User: The target is an NAD(P)H-dependent flavin oxidoreductase from Faecalibaculum rodentium.

Target sequence: SLRALQLIVKTWHRRYSRMPDFVVVEGSEAGGHLGFSREMLDQGSCPDLSGIVQEIKDQFPEIPLFAAGGIFDGADGRRIMAAGADGVQVATRLIATWEGDAPQVFKDLLIRAGKEDIMLLDSPAGFPARALKTPFSLQLDDSLERNKAEMVCTNCLKTCSHQTAPYCLSHALMKAAEGDEAQGLFFTGSSAWKICGMQSVKEVVRDLMNE

Starting minibinder: MRVYQKPPGSPPDDLPALQPNVKNSRIFEALLDETREMLRKNRVDVPDDADAEALAAARRRLRRRLRREGVDVRKAYRQLIRMPDGSLLILFPR

Backbone model:
């Protein structure tokens, strides 16, 4: 948020006599972990990404700013550039490319996904996240007690308590990277349903830039 | 919100300059191809097989020329940056 950036800039300026070299800001439509409360996400009351961009650029016009979340095509790019962004961040669209090294299961899930196949969930990291509906992610709608009984812990974090966490995040992400649809957690942005087929990286870049 | 600082020794005008996590990844090679195309469109000769180092040198030559012409380098050409998390930043020319 703007307040977080103001604090970081004050700290960096005081300690290093430097400004940040660039900033990436994510809106509520981004994939994976989200910086908004579950309540705001569920109610659709999150701040608009264009507004966030305008606020940051109004105060810090000299800092290069990249925007992420809900930016799928050239119309989205034009909109966020008009708000003042210097560029965009792409993650989900790169997964469904020929060059992407994600397992084919992940690419196929993205291509087949409709709006109804994308969901919010709670993460052991303490933030909401957005992911594709899979057998694993749908089990997370179950009660906390049922999830604890079936949790597999890999001991990936010294501070993680498997007794209080609803699932092991690192294990679930590893299963997604292996292409295990049943046990994997497949993070995605809200615009994944717009992915209709495989593309090259060149096609994705040109589409975002209206070329 | 994520705040970044360029790695030490980064060229001053490459924004942002990041090391790729996988030198031989297919996405990295596709980004090199896009960079070669951008440079050729800006009349900088590059071999078809120019590697990342050769392309960085060619970008420095383009930036020097643009500065002599009074052109704002940041706005003159697109930049494609592979982030360590596998995402891509696209800097738009203006």

Model: All structures and outcomes discussed here are computed predictions about the interface, not measurements.

User: Binder Y4 pairs its backbone with target D21 and F22 and rests against F22 and V24, while binder N24 has no stable contact. What do Y4F and N24H do?

Model: They are predicted to be helpful, and this variant becomes the incumbent. F4 keeps the same contacts, H24 stays unengaged, and binder K41 gains a salt bridge to target E211. Dropping the hydroxyl may suit the nonpolar patch, though either mutation could be responsible.

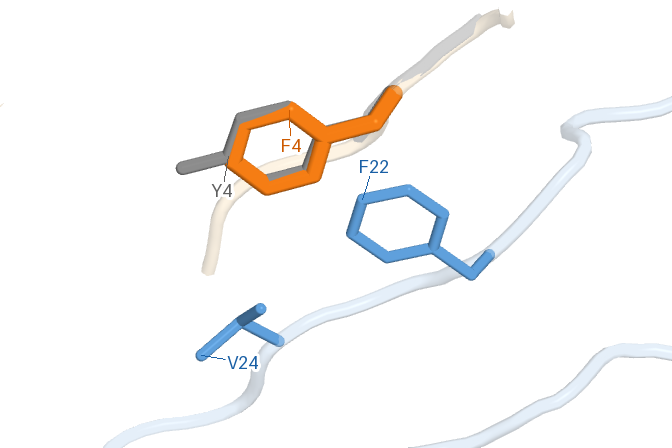
Y4F beside target F22 and V24, with the old side chain gray, the new one orange and target residues blue. Here and below, any dashes link polar atoms that lie close in one sampled model; the text goes by what most predictions agree on, which may be fewer bonds.

User: What about Q5R with L91Y? Q5 lies against target W12 and R18, and L91 against target F66 and D86.

Model: This pair is predicted to be harmful, so the incumbent stays. Y91 keeps leucine's partners. R5 still touches target W12 but brings a positive charge near R18, suggesting repulsion.

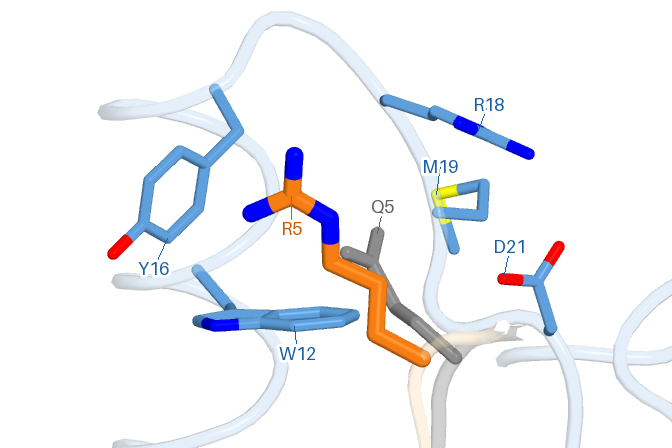
Q5R among target W12, R18 and D21.

User: Suppose L91Y, on the strand facing target F66 and D86, comes with K75E, at a loop position without steady contact?

Model: The combination is predicted to be helpful, and both mutations join the incumbent. Neither position changes partners, but binder helix residues L31, E34 and M38 gain packing against target V201, R206 and M209, respectively. Local contacts don't explain the gain, though tolerance of Y91 here points to Q5R as the earlier problem.

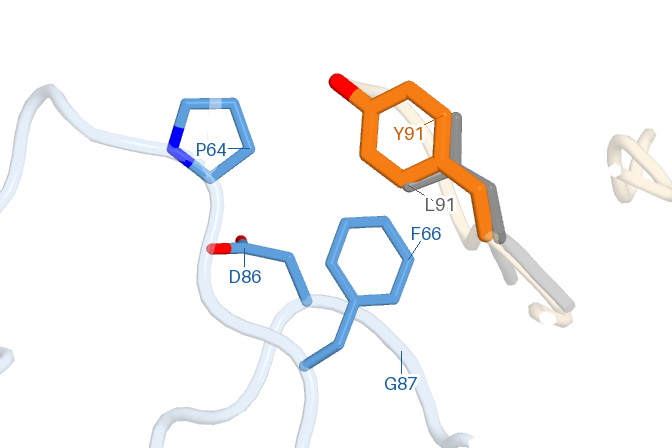
L91Y beside target F66 and D86.

User: How do F4Y and R74P fare? F4 sits on target F22 and V24, and R74 forms a salt bridge with target D86.

Model: They are predicted to be very harmful. Y4 retains its contacts, but P74 loses the bridge. The missing charge or a stiffened loop could matter, as could the restored hydroxyl.

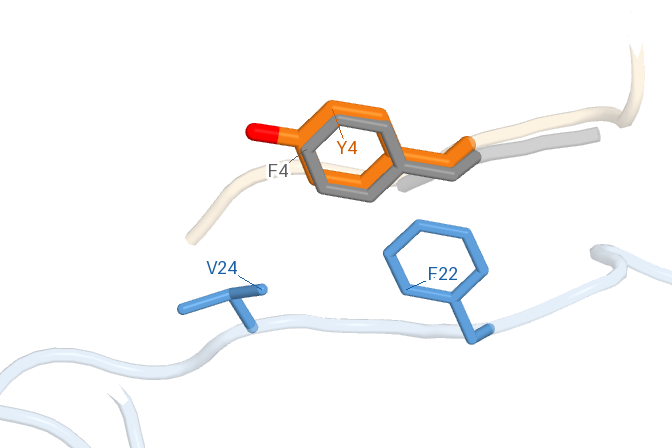
F4Y against target F22 and V24.

User: And F4G with R74E, changing that same ring and salt bridge?

Model: This variant is predicted to be severely harmful. The binder can no longer be placed reliably on the target. Plausibly, glycine gives up the packing and loosens the strand, while glutamate repels target D86.

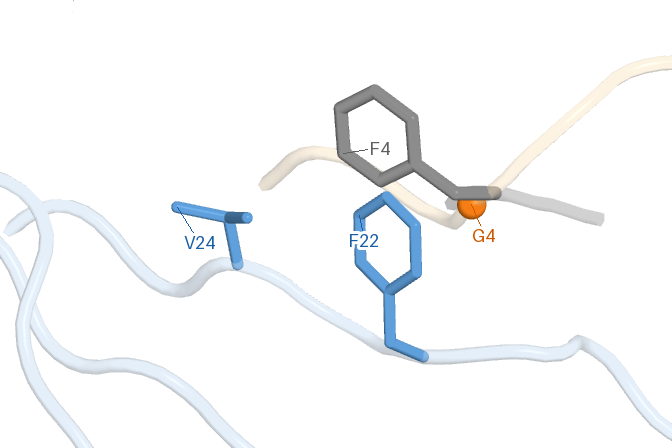
F4G with target F22 and V24.

User: Binder Q5 touches target W12 and R18, and binder M38 touches target M209. What happens with Q5P and M38R?

Model: Together they are predicted to be very harmful. Both keep their partners, with P5 also reaching target D21 and R38 bridging to target E211. However, binder K6 loses its backbone hydrogen bond to target D21, and binder R2 its bridge to target E26. Proline may distort the segment around the first strand.

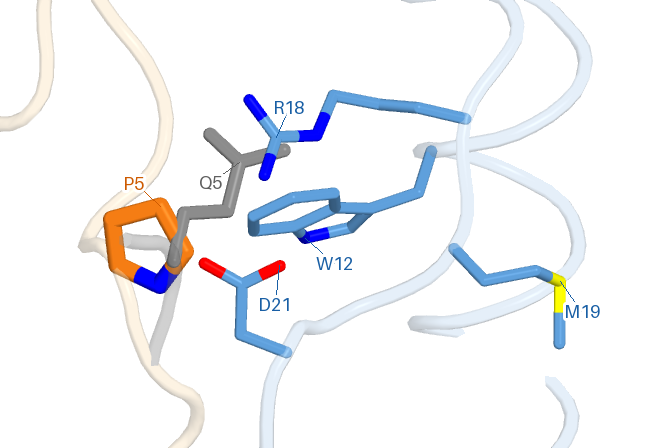
Q5P near target W12, R18 and D21.

User: What of F4S and G86W? F4 covers target F22 and V24, while G86 only grazes target L94.

Model: These mutations are predicted to be strongly harmful. No dependable bound arrangement emerges. Serine is probably too small and polar for the patch, and tryptophan may crowd the binder's third strand.

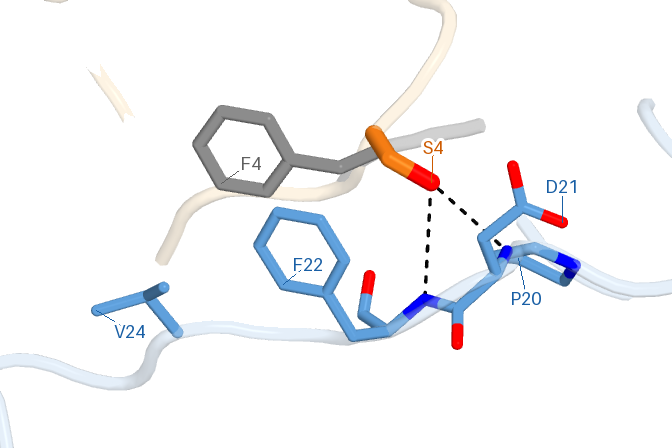
F4S beside target F22 and V24.

User: Binder A30, in the helix, meets target V201, and binder R82 brushes target L94. How about A30P with R82N?

Model: The pair is predicted to be very harmful. P30 touches target E99 and V201, N82 has no stable partner, and binder I27 and M83 lose target G100 and F22, respectively. Proline lacks the backbone NH that a helix uses, so distortion is a likely contributor.

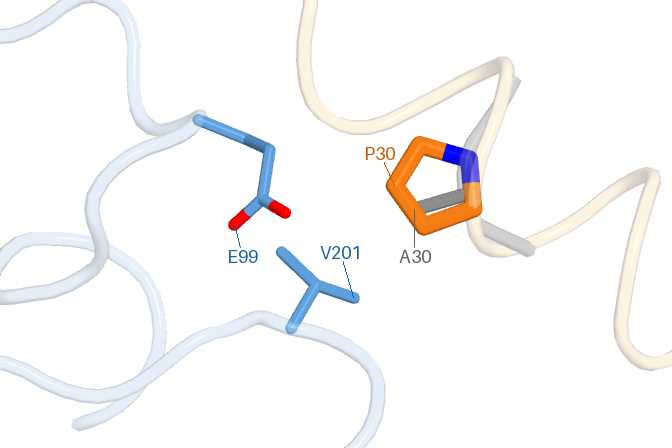
A30P facing target E99 and V201.

User: What if F4Y, over target F22 and V24, accompanies V22D, at a binder loop position with no lasting contact?

Model: That is predicted to be highly harmful. Y4 keeps its partners and D22 finds none, while binder L31 and E34 lose target V201 and R206. Contacts at the mutated sites don't account for this.

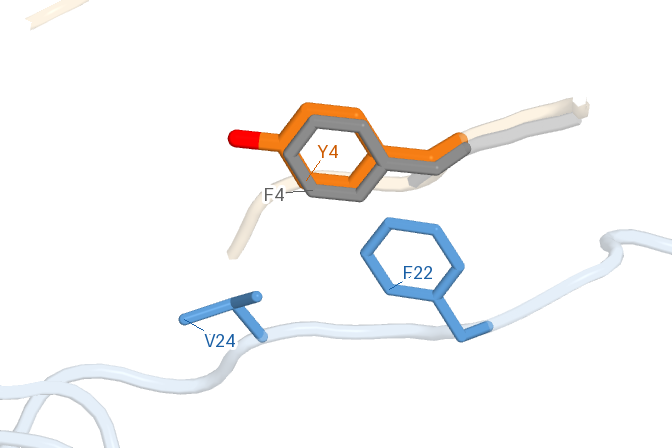
F4Y next to target F22 and V24.

User: In the binder helix, L31 leans on target V201 and M38 on target M209. What do L31K and M38K do?

Model: They are predicted to be severely harmful. The binder's placement becomes uncertain, perhaps because pressing two charges against a hydrophobic surface costs them their surrounding water.

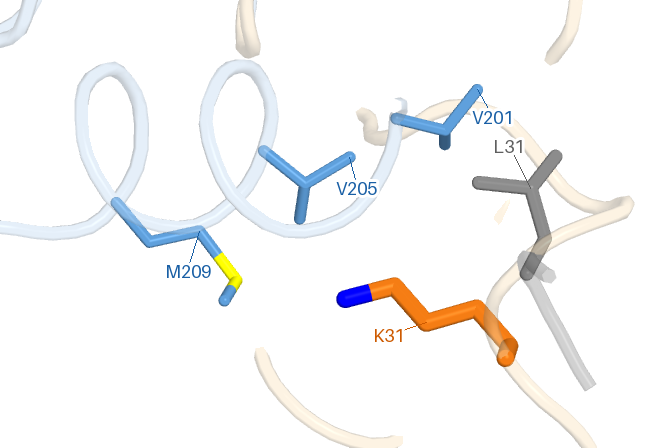
L31K, overlaid on the incumbent's pose, near target V201, V205 and M209.

User: And R74F with R78D? R74 bridges to target D86, while R78 touches target M209 and bridges to E211.

Model: This variant is predicted to be very harmful. It yields no trustworthy complex. Neither replacement can pair with an acid, and aspartate may repel target E211.

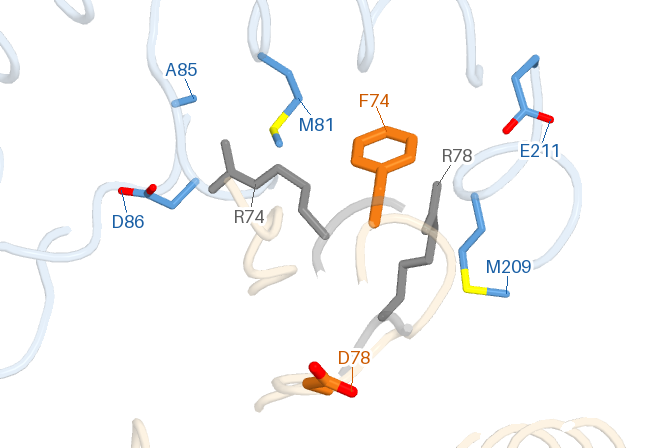
R74F and R78D, overlaid on the incumbent's pose, near target D86, M209 and E211.

User: How do F4Y and Q5P behave together? F4 contacts target F22 and V24, and Q5 target W12 and R18.

Model: Combined, they are predicted to be strongly harmful. Y4 holds its contacts, P5 keeps only target W12, and binder E34 and M38 lose packing on target R206 and M209. Both mutations appear in other harmful variants, so either the hydroxyl or the constrained backbone could be at fault.

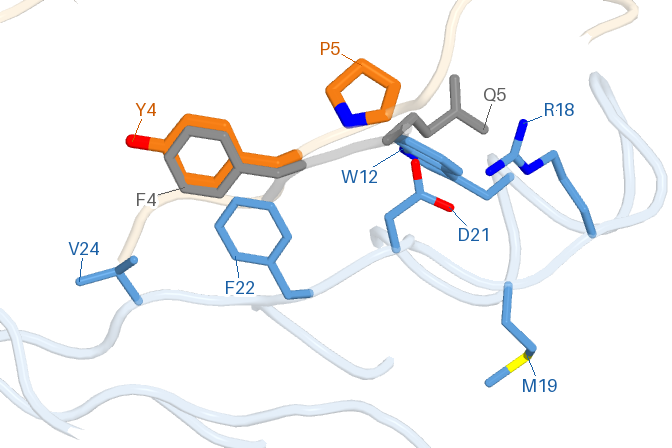
F4Y and Q5P with target W12, R18, F22 and V24.

User: Binder R82 skims target L94, and binder S87 hydrogen-bonds to target Q89 and touches A91. What about R82Q and S87T?

Model: They are predicted to be harmless but bring no gain, so the incumbent stands. T87 preserves serine's contacts, presumably because it also has a small side chain with a hydroxyl. Q82 gives up only a marginal contact.

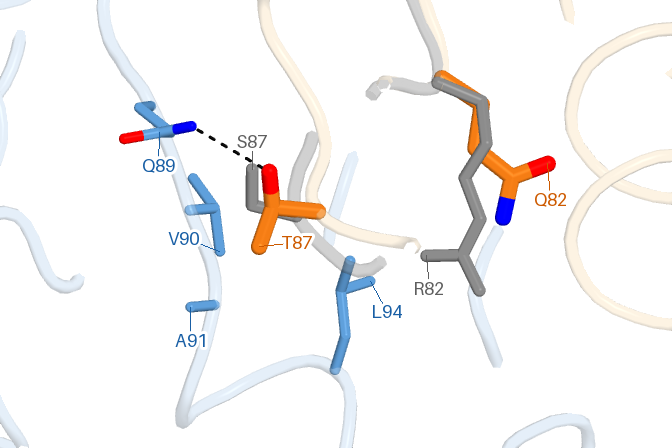
S87T and R82Q near target Q89, A91 and L94.

User: What follows from R26Y and R94H? R26 hydrogen-bonds to the backbone of target W98 and lies against E99, while R94 bridges to target D86, near K57.

Model: The result is predicted to be very harmful. Y26 keeps target E99 but loses the hydrogen bond, and H94 scarcely reaches target D86. Losing that salt bridge may matter, as may replacing a flexible cation with a ring at position 26.

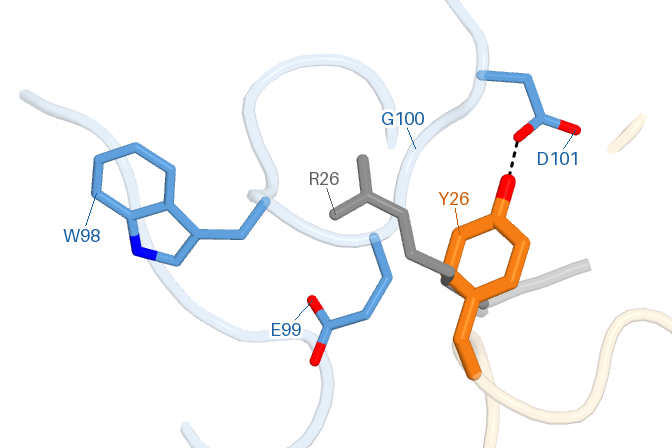
R26Y beside target W98 and E99.

User: And R2K with R26K? R2 pairs its backbone with target V24 and bonds to E26 and Q89, while R26 engages target W98 and E99.

Model: These are predicted to be harmless, roughly matching the incumbent without replacing it. K2 keeps only the backbone pairing, and K26 only the packing on target E99. The arginines' specific bonds seem dispensable, at least when positive charge remains.

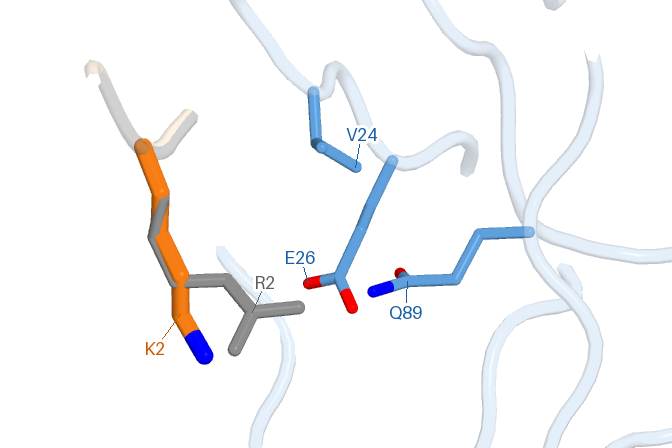
R2K with target V24, E26 and Q89.

User: Which design comes out best overall?

Model: The one carrying Y4F, N24H, K75E and L91Y, whose interface is confidently predicted: MRVFQKPPGSPPDDLPALQPNVKHSRIFEALLDETREMLRKNRVDVPDDADAEALAAARRRLRRRLRREGVDVREAYRQLIRMPDGSLLIYFPR

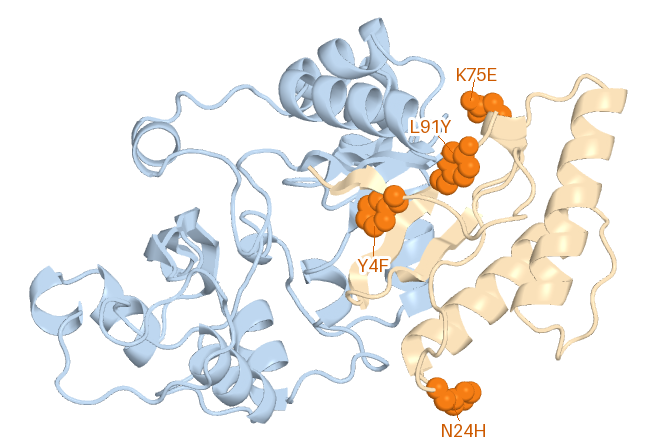
The final complex, with the target pale blue, the binder pale orange and side chains that differ from the start as orange spheres.

User: What does this target want from a binder?

Model: The predictions favor backbone pairing at two places: binder R2 and F4 with target D21, F22 and V24, and binder L88, I90 and F92 with target V90, V88 and D86. They favor phenylalanine at binder position 4, and an intact helix presenting nonpolar L31 and M38 to target V201 and M209. Binder R74, R94 and R78 supply positive charge for target D86 and E211. Lysine is tolerated at binder positions 2 and 26, and threonine at 87.

Because mutations come in pairs, individual roles remain inferences. Still, the predictions favor avoiding small or hydroxyl-bearing residues at binder position 4, arginine at 5, proline at 5 or 30, charges at 31 and 38, and loss of the cations facing the target's acids.